Interviewer: The chosen patch on LSm3, a human protein of the Sm-like family, poses a mixed chemical problem: greasy side chains lie exposed beside acidic ones. A binder has to cover the grease without stranding the charge. The candidate is a nanobody, and residues are counted sequentially along each chain. Here are the sequences.
Target, LSm3: MAQVERSSPAAAASTGPSPLGSVTEPFDLIRLSISERVYVKLRGDRELRGTLHAYDGHMNLILGDVEETIYVVDVNDESGSETVRVVKRQSEMLFVRGDSVILVSPPSST
Starting nanobody: EVQLVESGGGVVQPGGSLRLSCVASRISSSLELMAWYRQTPGNQRDWLATILKSGQTFYADSVKGRFTVSRDNAKNTVYLQMNSLRPEDTALYYCRDSNNGYWGQGTLVTVSS

Predicted complex (target, then binder):
């Protein structure tokens, strides 16, 4: 019988909030990002930054005000060296299929 | 090029309902993603709901359970059914295609007691 826990502020409920935050389910981290800017890494050397409007249990995403970054490899015929060129595109709204998503995170800085 | 025309706005009492329509014409795109937004004076436009051509839907938390987006692909029309309306739902409502960079005039919804 955990008398202290039942008489404490959380006694009538299960364990209170996790000690380090609200991430207790697989999608809790994504839920915290609703209406926030997010970084999304896609298959095929593409990255997205946008406002996370919605997601579902299959990692399908609705993003708004999206900046897409595409990495393009250019080969110098004369030297044989390769360089990476960055192309950026803008979209008002994107639907992102969950099977294309490698990673969703907050941007490194705001 | 796509032309989108919103209609169905009006004045309604709190707790009432309205149904907005958005008709797409001059269609040169798939209309894969269609969305509803709203704007109050002095604020940014807020995303409310998105519907895919497949019929799959997504909603902002602020309207989930009260608003329903639907579409009739044969008529190139998207609808927003708004129930249990509140004064804070008063806004100019816009329909948008994912490829449309142009905002129309929208349709005004006023919820007043």
């Amino acid at each position: 019988m955990a008398q202290v826990e039942r008489s404490s502020p959380a006694a009538a409920a299960s364990t209170g909030p996790s000690p380090l935050g609200s991430v207790t389910e697989p999608f809790d981290l994504i839920r915290l990002s609703i209406s926030e800017r997010v970084y999304v890494k896609l298959r095929g050397d593409r990255e997205l930054r946008g406002t996370l409007h919605a997601y579902d249990g299959h990692m399908n995403l609705i993003l708004g005000d999206v900046e897409e970054t595409i990495y393009v490899v250019d080969v110098n015929d004369e030297s044989g060296s390769e360089t990476v060129r960055v192309v950026k595109r803008q979209s008002e709204m994107l639907f992102v299929r969950g099977d294309s998503v490698i990673l969703v995170s907050p941007p490194s800085s705001t | 090029e796509v032309q989108l025309v919103e209609s169905g706005g009006g004045v309604v009492q709190p707790g009432g309902s309205l149904r907005l329509s958005c008709v797409a014409s001059r269609i040169s795109s798939s209309l894969e993603l269609m969305a509803w937004y709203r704007q109050t004076p002095g604020n940014q436009r807020d995303w409310l709901a998105t519907i895919l051509k497949s019929g799959q839907t997504f909603y902002a938390d602020s309207v989930k359970g009260r608003f329903t987006v639907s579409r009739d692909n044969a008529k190139n029309t998207v609808y927003l059914q708004m129930n249990s309306l509140r004064p804070e739902d008063t806004a100019l409502y816009y329909c948008r295609d994912s490829n449309n960079g142009y905002w129309g005039q929208g349709t005004l919804v006023t919820v007043s007691s």
How does the starting design meet that problem?

Designer: Every effect on binding described here comes from a structure prediction model, not from a laboratory test, and so do the contacts. In the starting model, the nanobody's L33 and A35 in CDR1 lie against the target's M93, with L33 also reaching L94 and F95. In CDR2, T50 touches I62 and M93, L52 touches F95, and F58 covers A54, D56, I62 and F95. Q56 hydrogen-bonds to the target's D56. In CDR3, S98 meets M93, while R96 forms a salt bridge with E92. W47, from the framework, rests on H53 and A54.

Interviewer: Take F58N in CDR2 together with S98Q in CDR3. What happens?

Designer: Predicted affinity decreases sharply, so the starting design remains the current lead. F58 is the nanobody's broadest greasy contact, spanning A54, I62 and F95 as well as D56, and S98 sits on M93. The model can't place this mutant with confidence, so there are no new contacts to compare. A likely reason is that asparagine puts a polar amide where an aromatic ring covers grease, though S98Q may share the blame.

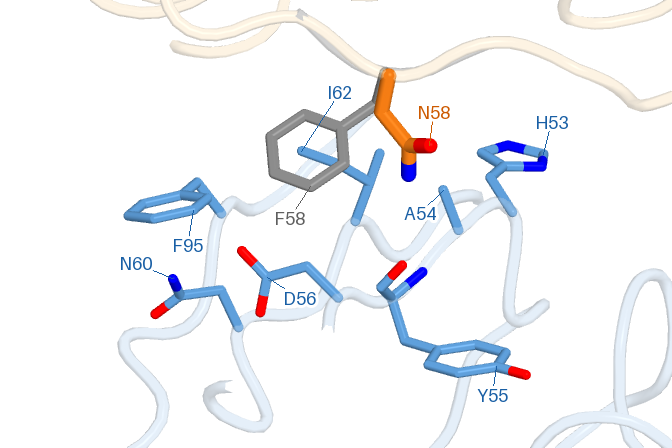
F58N, with the old side chain gray, the new one orange and target residues including A54, I62 and F95 blue, laid onto the earlier design's pose. Here and below, any dashes link polar atoms that lie close in one sampled model; the text counts only contacts that most of the models share.

Interviewer: Next, K53G in CDR2 with S98N in CDR3.

Designer: This mutant is predicted to bind more tightly, a plain gain, and it becomes the current lead with both changes carried forward. K53 has no steady contact with the target, and neither does G53. Residue 98 touches M93 before and after. Elsewhere, W47 gains contact with M93 while L33 loses L94. Asparagine offers more surface and polarity than serine, which may help beside M93, but the pair doesn't reveal which change matters.

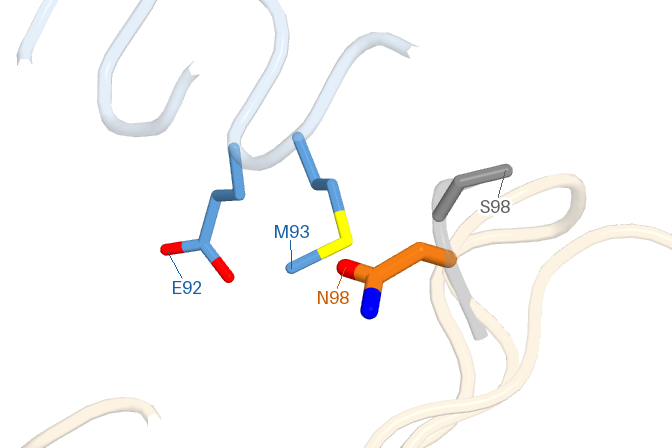
S98N beside the target's E92 and M93.

Interviewer: Now L33H in CDR1 and F58Y in CDR2, the second of which keeps an aromatic ring.

Designer: Computed binding goes down by a large margin, and the current lead stays. L33 rests on M93 in the lead, and F58 on A54, I62 and F95; the mutant's own arrangement is too uncertain to read. Both changes bring polarity to greasy contacts, histidine through its ring and tyrosine through its hydroxyl. That may be the cost, but the two can't be separated here.

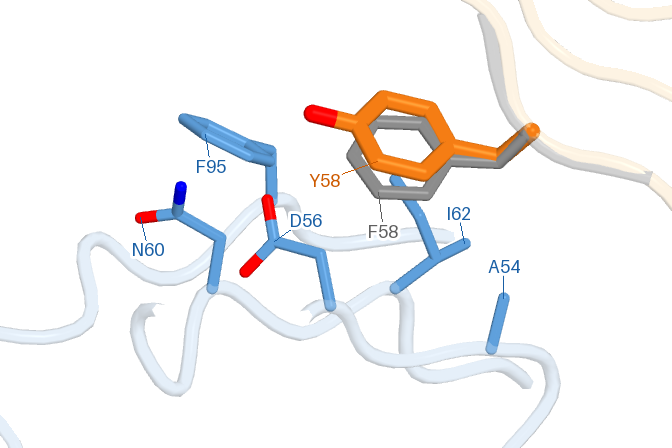
F58Y laid onto the earlier design's pose, near the target's A54, D56, N60, I62 and F95.

Interviewer: What about F58S with its neighbour, Y59D?

Designer: Together they are predicted to impair binding severely, so neither is kept. F58 loses its ring to a small, polar serine that can't cover A54, I62 and F95 in the same way. Y59 makes no steady contact in the lead, so its contacts give no clue to what the new negative charge does. No reliable pose emerges for the mutant, and the loss of greasy surface at 58 is only the likeliest explanation.

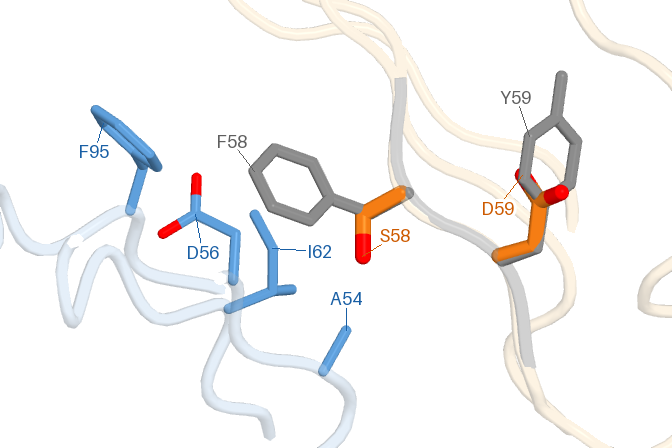
F58S and Y59D laid onto the earlier design's pose, with the target's A54, D56, I62 and F95.

Interviewer: Then F58M with Y59A. Methionine is at least greasy.

Designer: Even so, there is a large predicted loss, and the current lead is unchanged. Methionine is hydrophobic but flexible, with no aromatic ring to set against I62, F95 and A54. That may be why it fails to stand in for phenylalanine. Y59A removes a side chain that has no steady target contact, yet it can't be cleared of blame, because the model gives no dependable placement for the mutant.

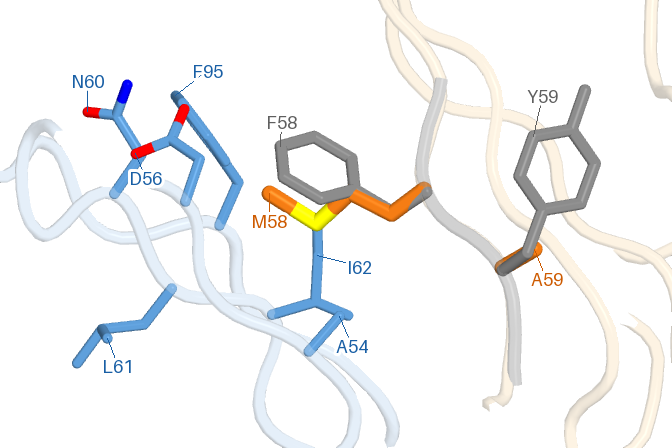
F58M and Y59A laid onto the earlier design's pose, near target residues including A54, I62 and F95.

Interviewer: Move to L52Y in CDR2 and N98R in CDR3.

Designer: Predicted affinity falls steeply, and both changes are dropped. In the lead, L52 meets F95 and N98 meets M93. Each replacement is much larger than what it replaces, and arginine adds a positive charge as well. Crowding is a reasonable suspicion, but the mutant's contacts can't be resolved, so it isn't clear which position suffers.

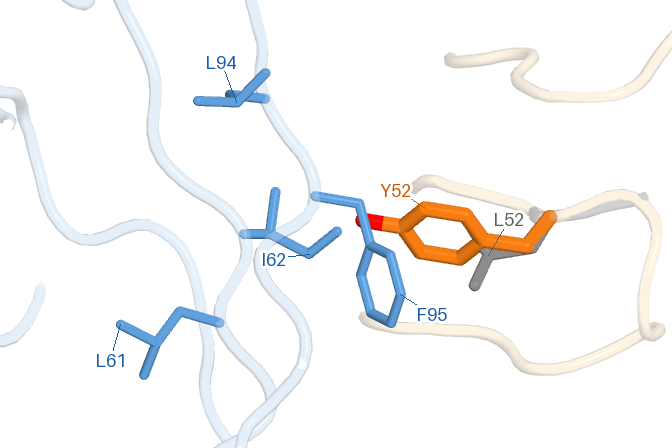
L52Y laid onto the earlier design's pose, with the target's L61, I62, L94 and F95.

Interviewer: S29D in CDR1 comes with N98S, which restores the starting residue at 98.

Designer: This mutant is predicted to bind far more weakly, so N98 stays in the lead. The contacts don't explain the drop: residue 29 has no steady contact before or after, and S98 still touches M93, as N98 does. The new negative charge at 29 might be unwelcome near an acidic target patch, or the loss of asparagine might matter. The model doesn't say which.

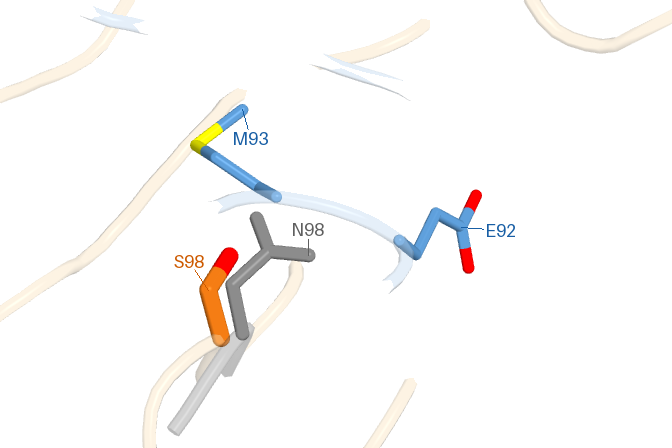
N98S beside the target's E92 and M93.

Interviewer: How about two larger aromatics, L33W in CDR1 and L52F in CDR2?

Designer: The pair is predicted to impair binding badly, leaving the current lead in place. L33 lies on M93 and L52 on F95, and both new side chains are greasy, so a shortage of hydrophobic character can't be the reason. Their size may be: two bulky rings could be too much for the space two leucines fill. With no trustworthy pose for the mutant, that remains an inference.

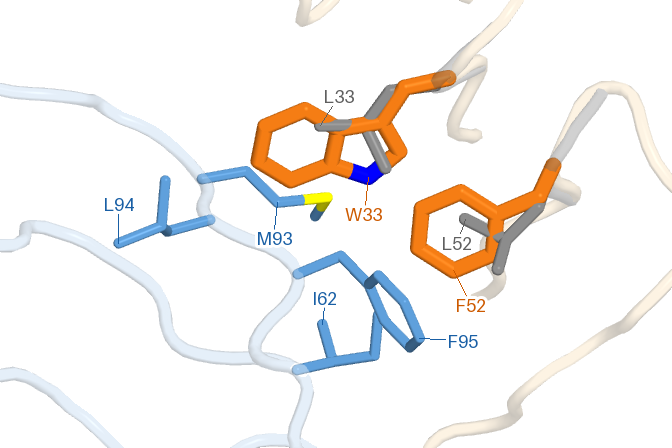
L33W and L52F laid onto the earlier design's pose, near the target's I62, M93, L94 and F95.

Interviewer: Going smaller at 33, then: L33V, along with N98I.

Designer: Computed binding drops heavily here too, and nothing is carried forward. Both residues touch M93 in the lead. Valine is shorter than leucine, so it may reach M93 less well, while isoleucine gives up the polar amide of N98. Either could contribute, and the model offers no confident picture of the new contacts.

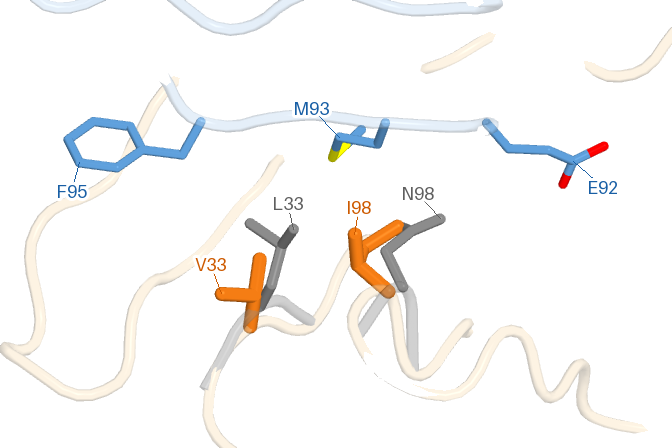
L33V and N98I laid onto the earlier design's pose, with the target's E92, M93 and F95.

Interviewer: L33V returns, this time with F58W.

Designer: Again a severe predicted loss, and the lead holds. Tryptophan keeps the aromatic, greasy character of F58 but is considerably larger, so it may not fit where phenylalanine meets A54, I62 and F95. L33V is present in both of its failing pairs, so it may be responsible instead. The mutant's pose is too doubtful to settle the matter.

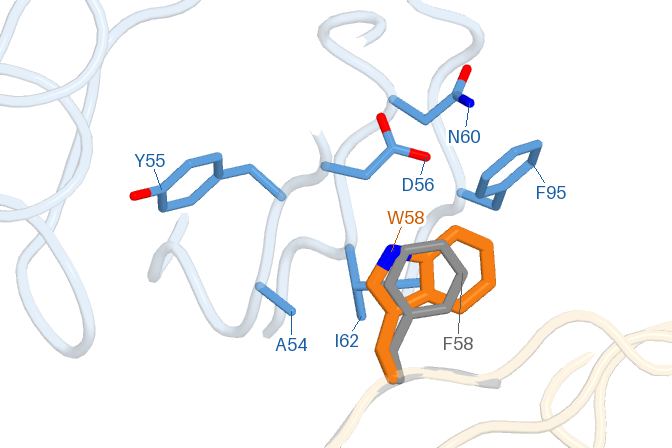
F58W laid onto the earlier design's pose, near target residues including A54, I62 and F95.

Interviewer: What do L33P and F58I do?

Designer: They send predicted affinity down sharply, and both are set aside. Proline is rigid and can disturb the loop that holds it, which may upset the contact L33 makes with M93. Isoleucine is greasy but lacks the flat ring that F58 lays on A54, I62 and F95. Both ideas are plausible, and the unresolved pose can't rank them.

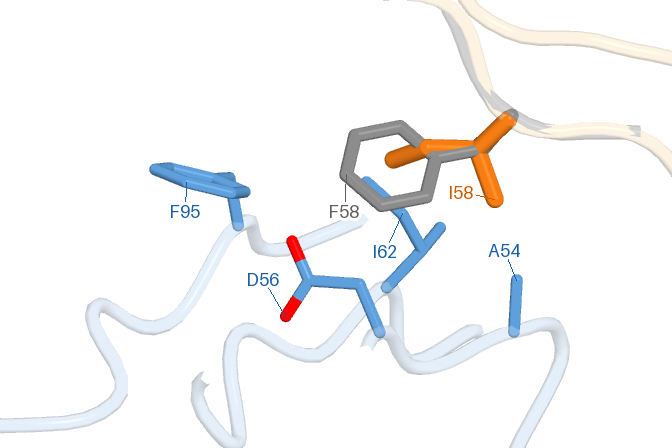
F58I laid onto the earlier design's pose, with the target's A54, D56, I62 and F95.

Interviewer: Next, F58G in CDR2 and N98L in CDR3.

Designer: A large predicted loss follows, with no change of lead. Glycine has no side chain at all, so the surface that F58 offers to A54, I62 and F95 disappears. That is probably costly by itself. N98L, which trades a polar side chain for a greasy one of similar size beside M93, may add to the damage, but no reliable pose shows how.

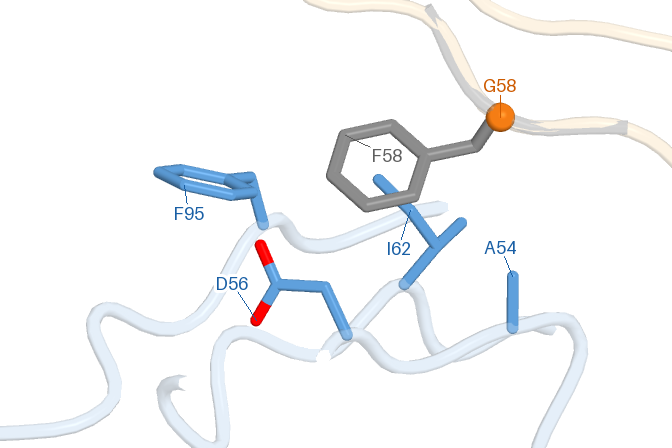
F58G laid onto the earlier design's pose, with the target's A54, D56, I62 and F95.

Interviewer: And L52V with Y59I, both in CDR2?

Designer: The pair is predicted to improve binding, a plain gain, and this mutant becomes the current lead, keeping both changes. V52 still touches F95, just as L52 does, and residue 59 has no steady target contact either way. The contacts therefore don't account for the gain. Valine's smaller greasy side chain may simply suit the space beside F95, but Y59I could be the helpful partner.

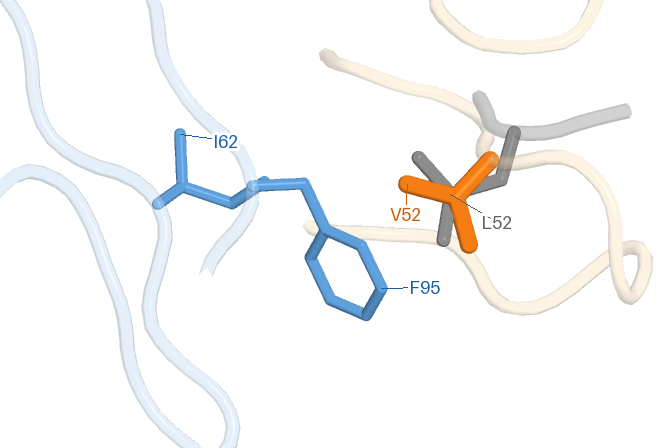
L52V beside the target's I62 and F95.

Interviewer: From that lead, try V52H with F58Y.

Designer: Predicted affinity decreases markedly, so V52 and F58 both stay. V52 meets F95, and histidine swaps its greasy surface for a polar ring. F58Y keeps an aromatic ring but adds a hydroxyl where the neighbours A54, I62 and F95 are largely greasy. Added polarity is the common thread, though the mutant's contacts can't be read with confidence.

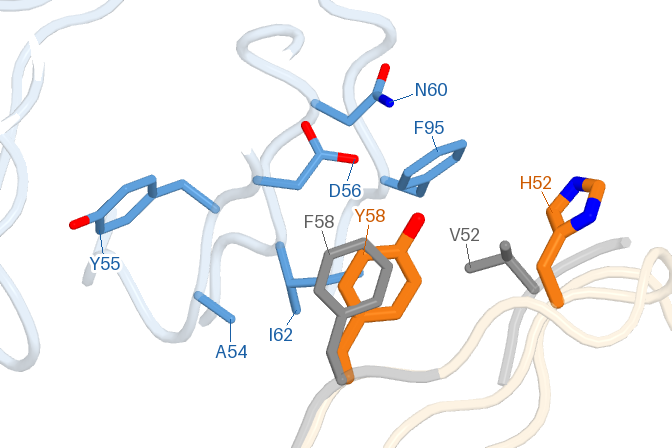
V52H and F58Y laid onto the earlier design's pose, near target residues including A54, I62 and F95.

Interviewer: F58L and N98Y?

Designer: The mutant is predicted to bind much more weakly, and the lead is untouched. Leucine is greasy but not aromatic, so it may cover A54, I62 and F95 less fully than F58 does. Tyrosine is far bulkier than the asparagine that sits on M93. Without a settled pose, the loss can't be divided between them.

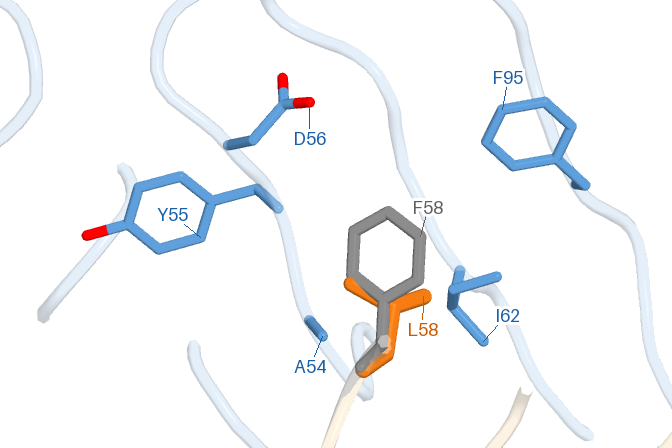
F58L laid onto the earlier design's pose, near the target's A54, Y55, D56, I62 and F95.

Interviewer: Last pair: L33I in CDR1 and Q56I in CDR2.

Designer: Computed binding goes down steeply, and neither change is kept. Q56 hydrogen-bonds to the target's D56, and isoleucine's side chain can't make such a bond, which is a likely cost. L33I is subtler: the same atoms, branched differently, facing M93 and F95. It may matter too, but the mutant has no dependable pose.

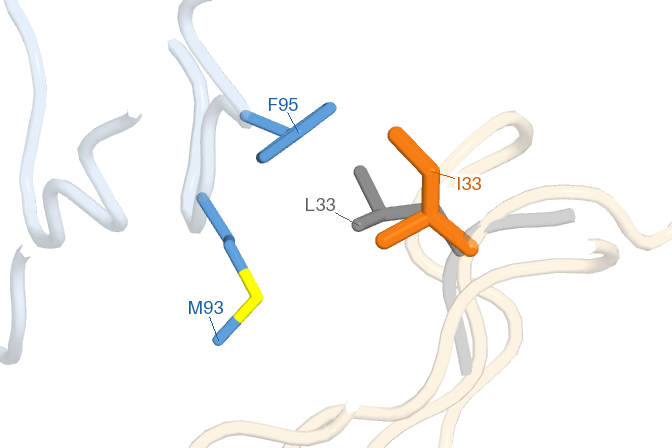
L33I laid onto the earlier design's pose, with the target's M93 and F95.

Interviewer: So which design finishes best?

Designer: The mutant carrying K53G, S98N, L52V and Y59I. It is predicted to bind far more tightly than the starting design, and its modelled interface is moderately confident.
Final nanobody: EVQLVESGGGVVQPGGSLRLSCVASRISSSLELMAWYRQTPGNQRDWLATIVGSGQTFIADSVKGRFTVSRDNAKNTVYLQMNSLRPEDTALYYCRDNNNGYWGQGTLVTVSS

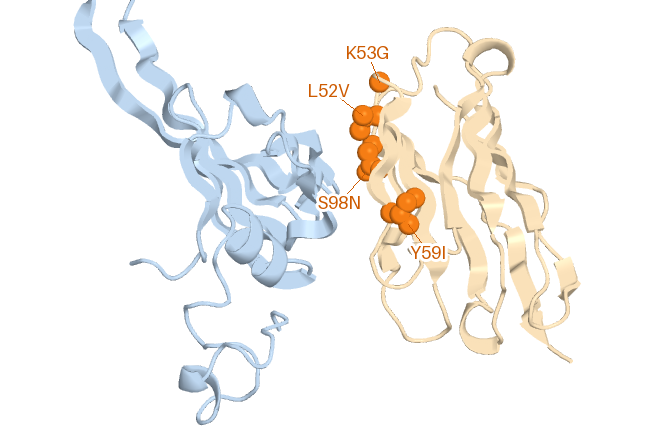
The whole final complex, with the target pale blue, the nanobody pale orange and the side chains that differ from the start shown as orange spheres.

Interviewer: What, then, does this target want from a binder?

Designer: The predictions favor a greasy core with a few polar partners. At 58, they favor phenylalanine, which covers A54, I62 and F95. Polar, small, aliphatic and larger aromatic replacements all come out far worse, though always alongside another change. At 33, leucine facing M93 and F95 is favored; histidine, tryptophan, valine, proline and isoleucine all fail, again in pairs.

Position 52 wants a modest greasy side chain against F95. Valine appears in the best design, while tyrosine, phenylalanine and histidine accompany losses. At 98, asparagine beside M93 is favored over every alternative tried, but its own share of the gain is never isolated.

For the acidic residues, the predictions favor keeping Q56 for its hydrogen bond to D56, and R96 near E92. R96 is never varied, so its value is inferred from its contacts alone. K53G and Y59I travel with the gains without steady contacts, so their roles stay open. What to avoid is polarity or excess bulk in the greasy core, and treating one hydrophobic residue as interchangeable with another.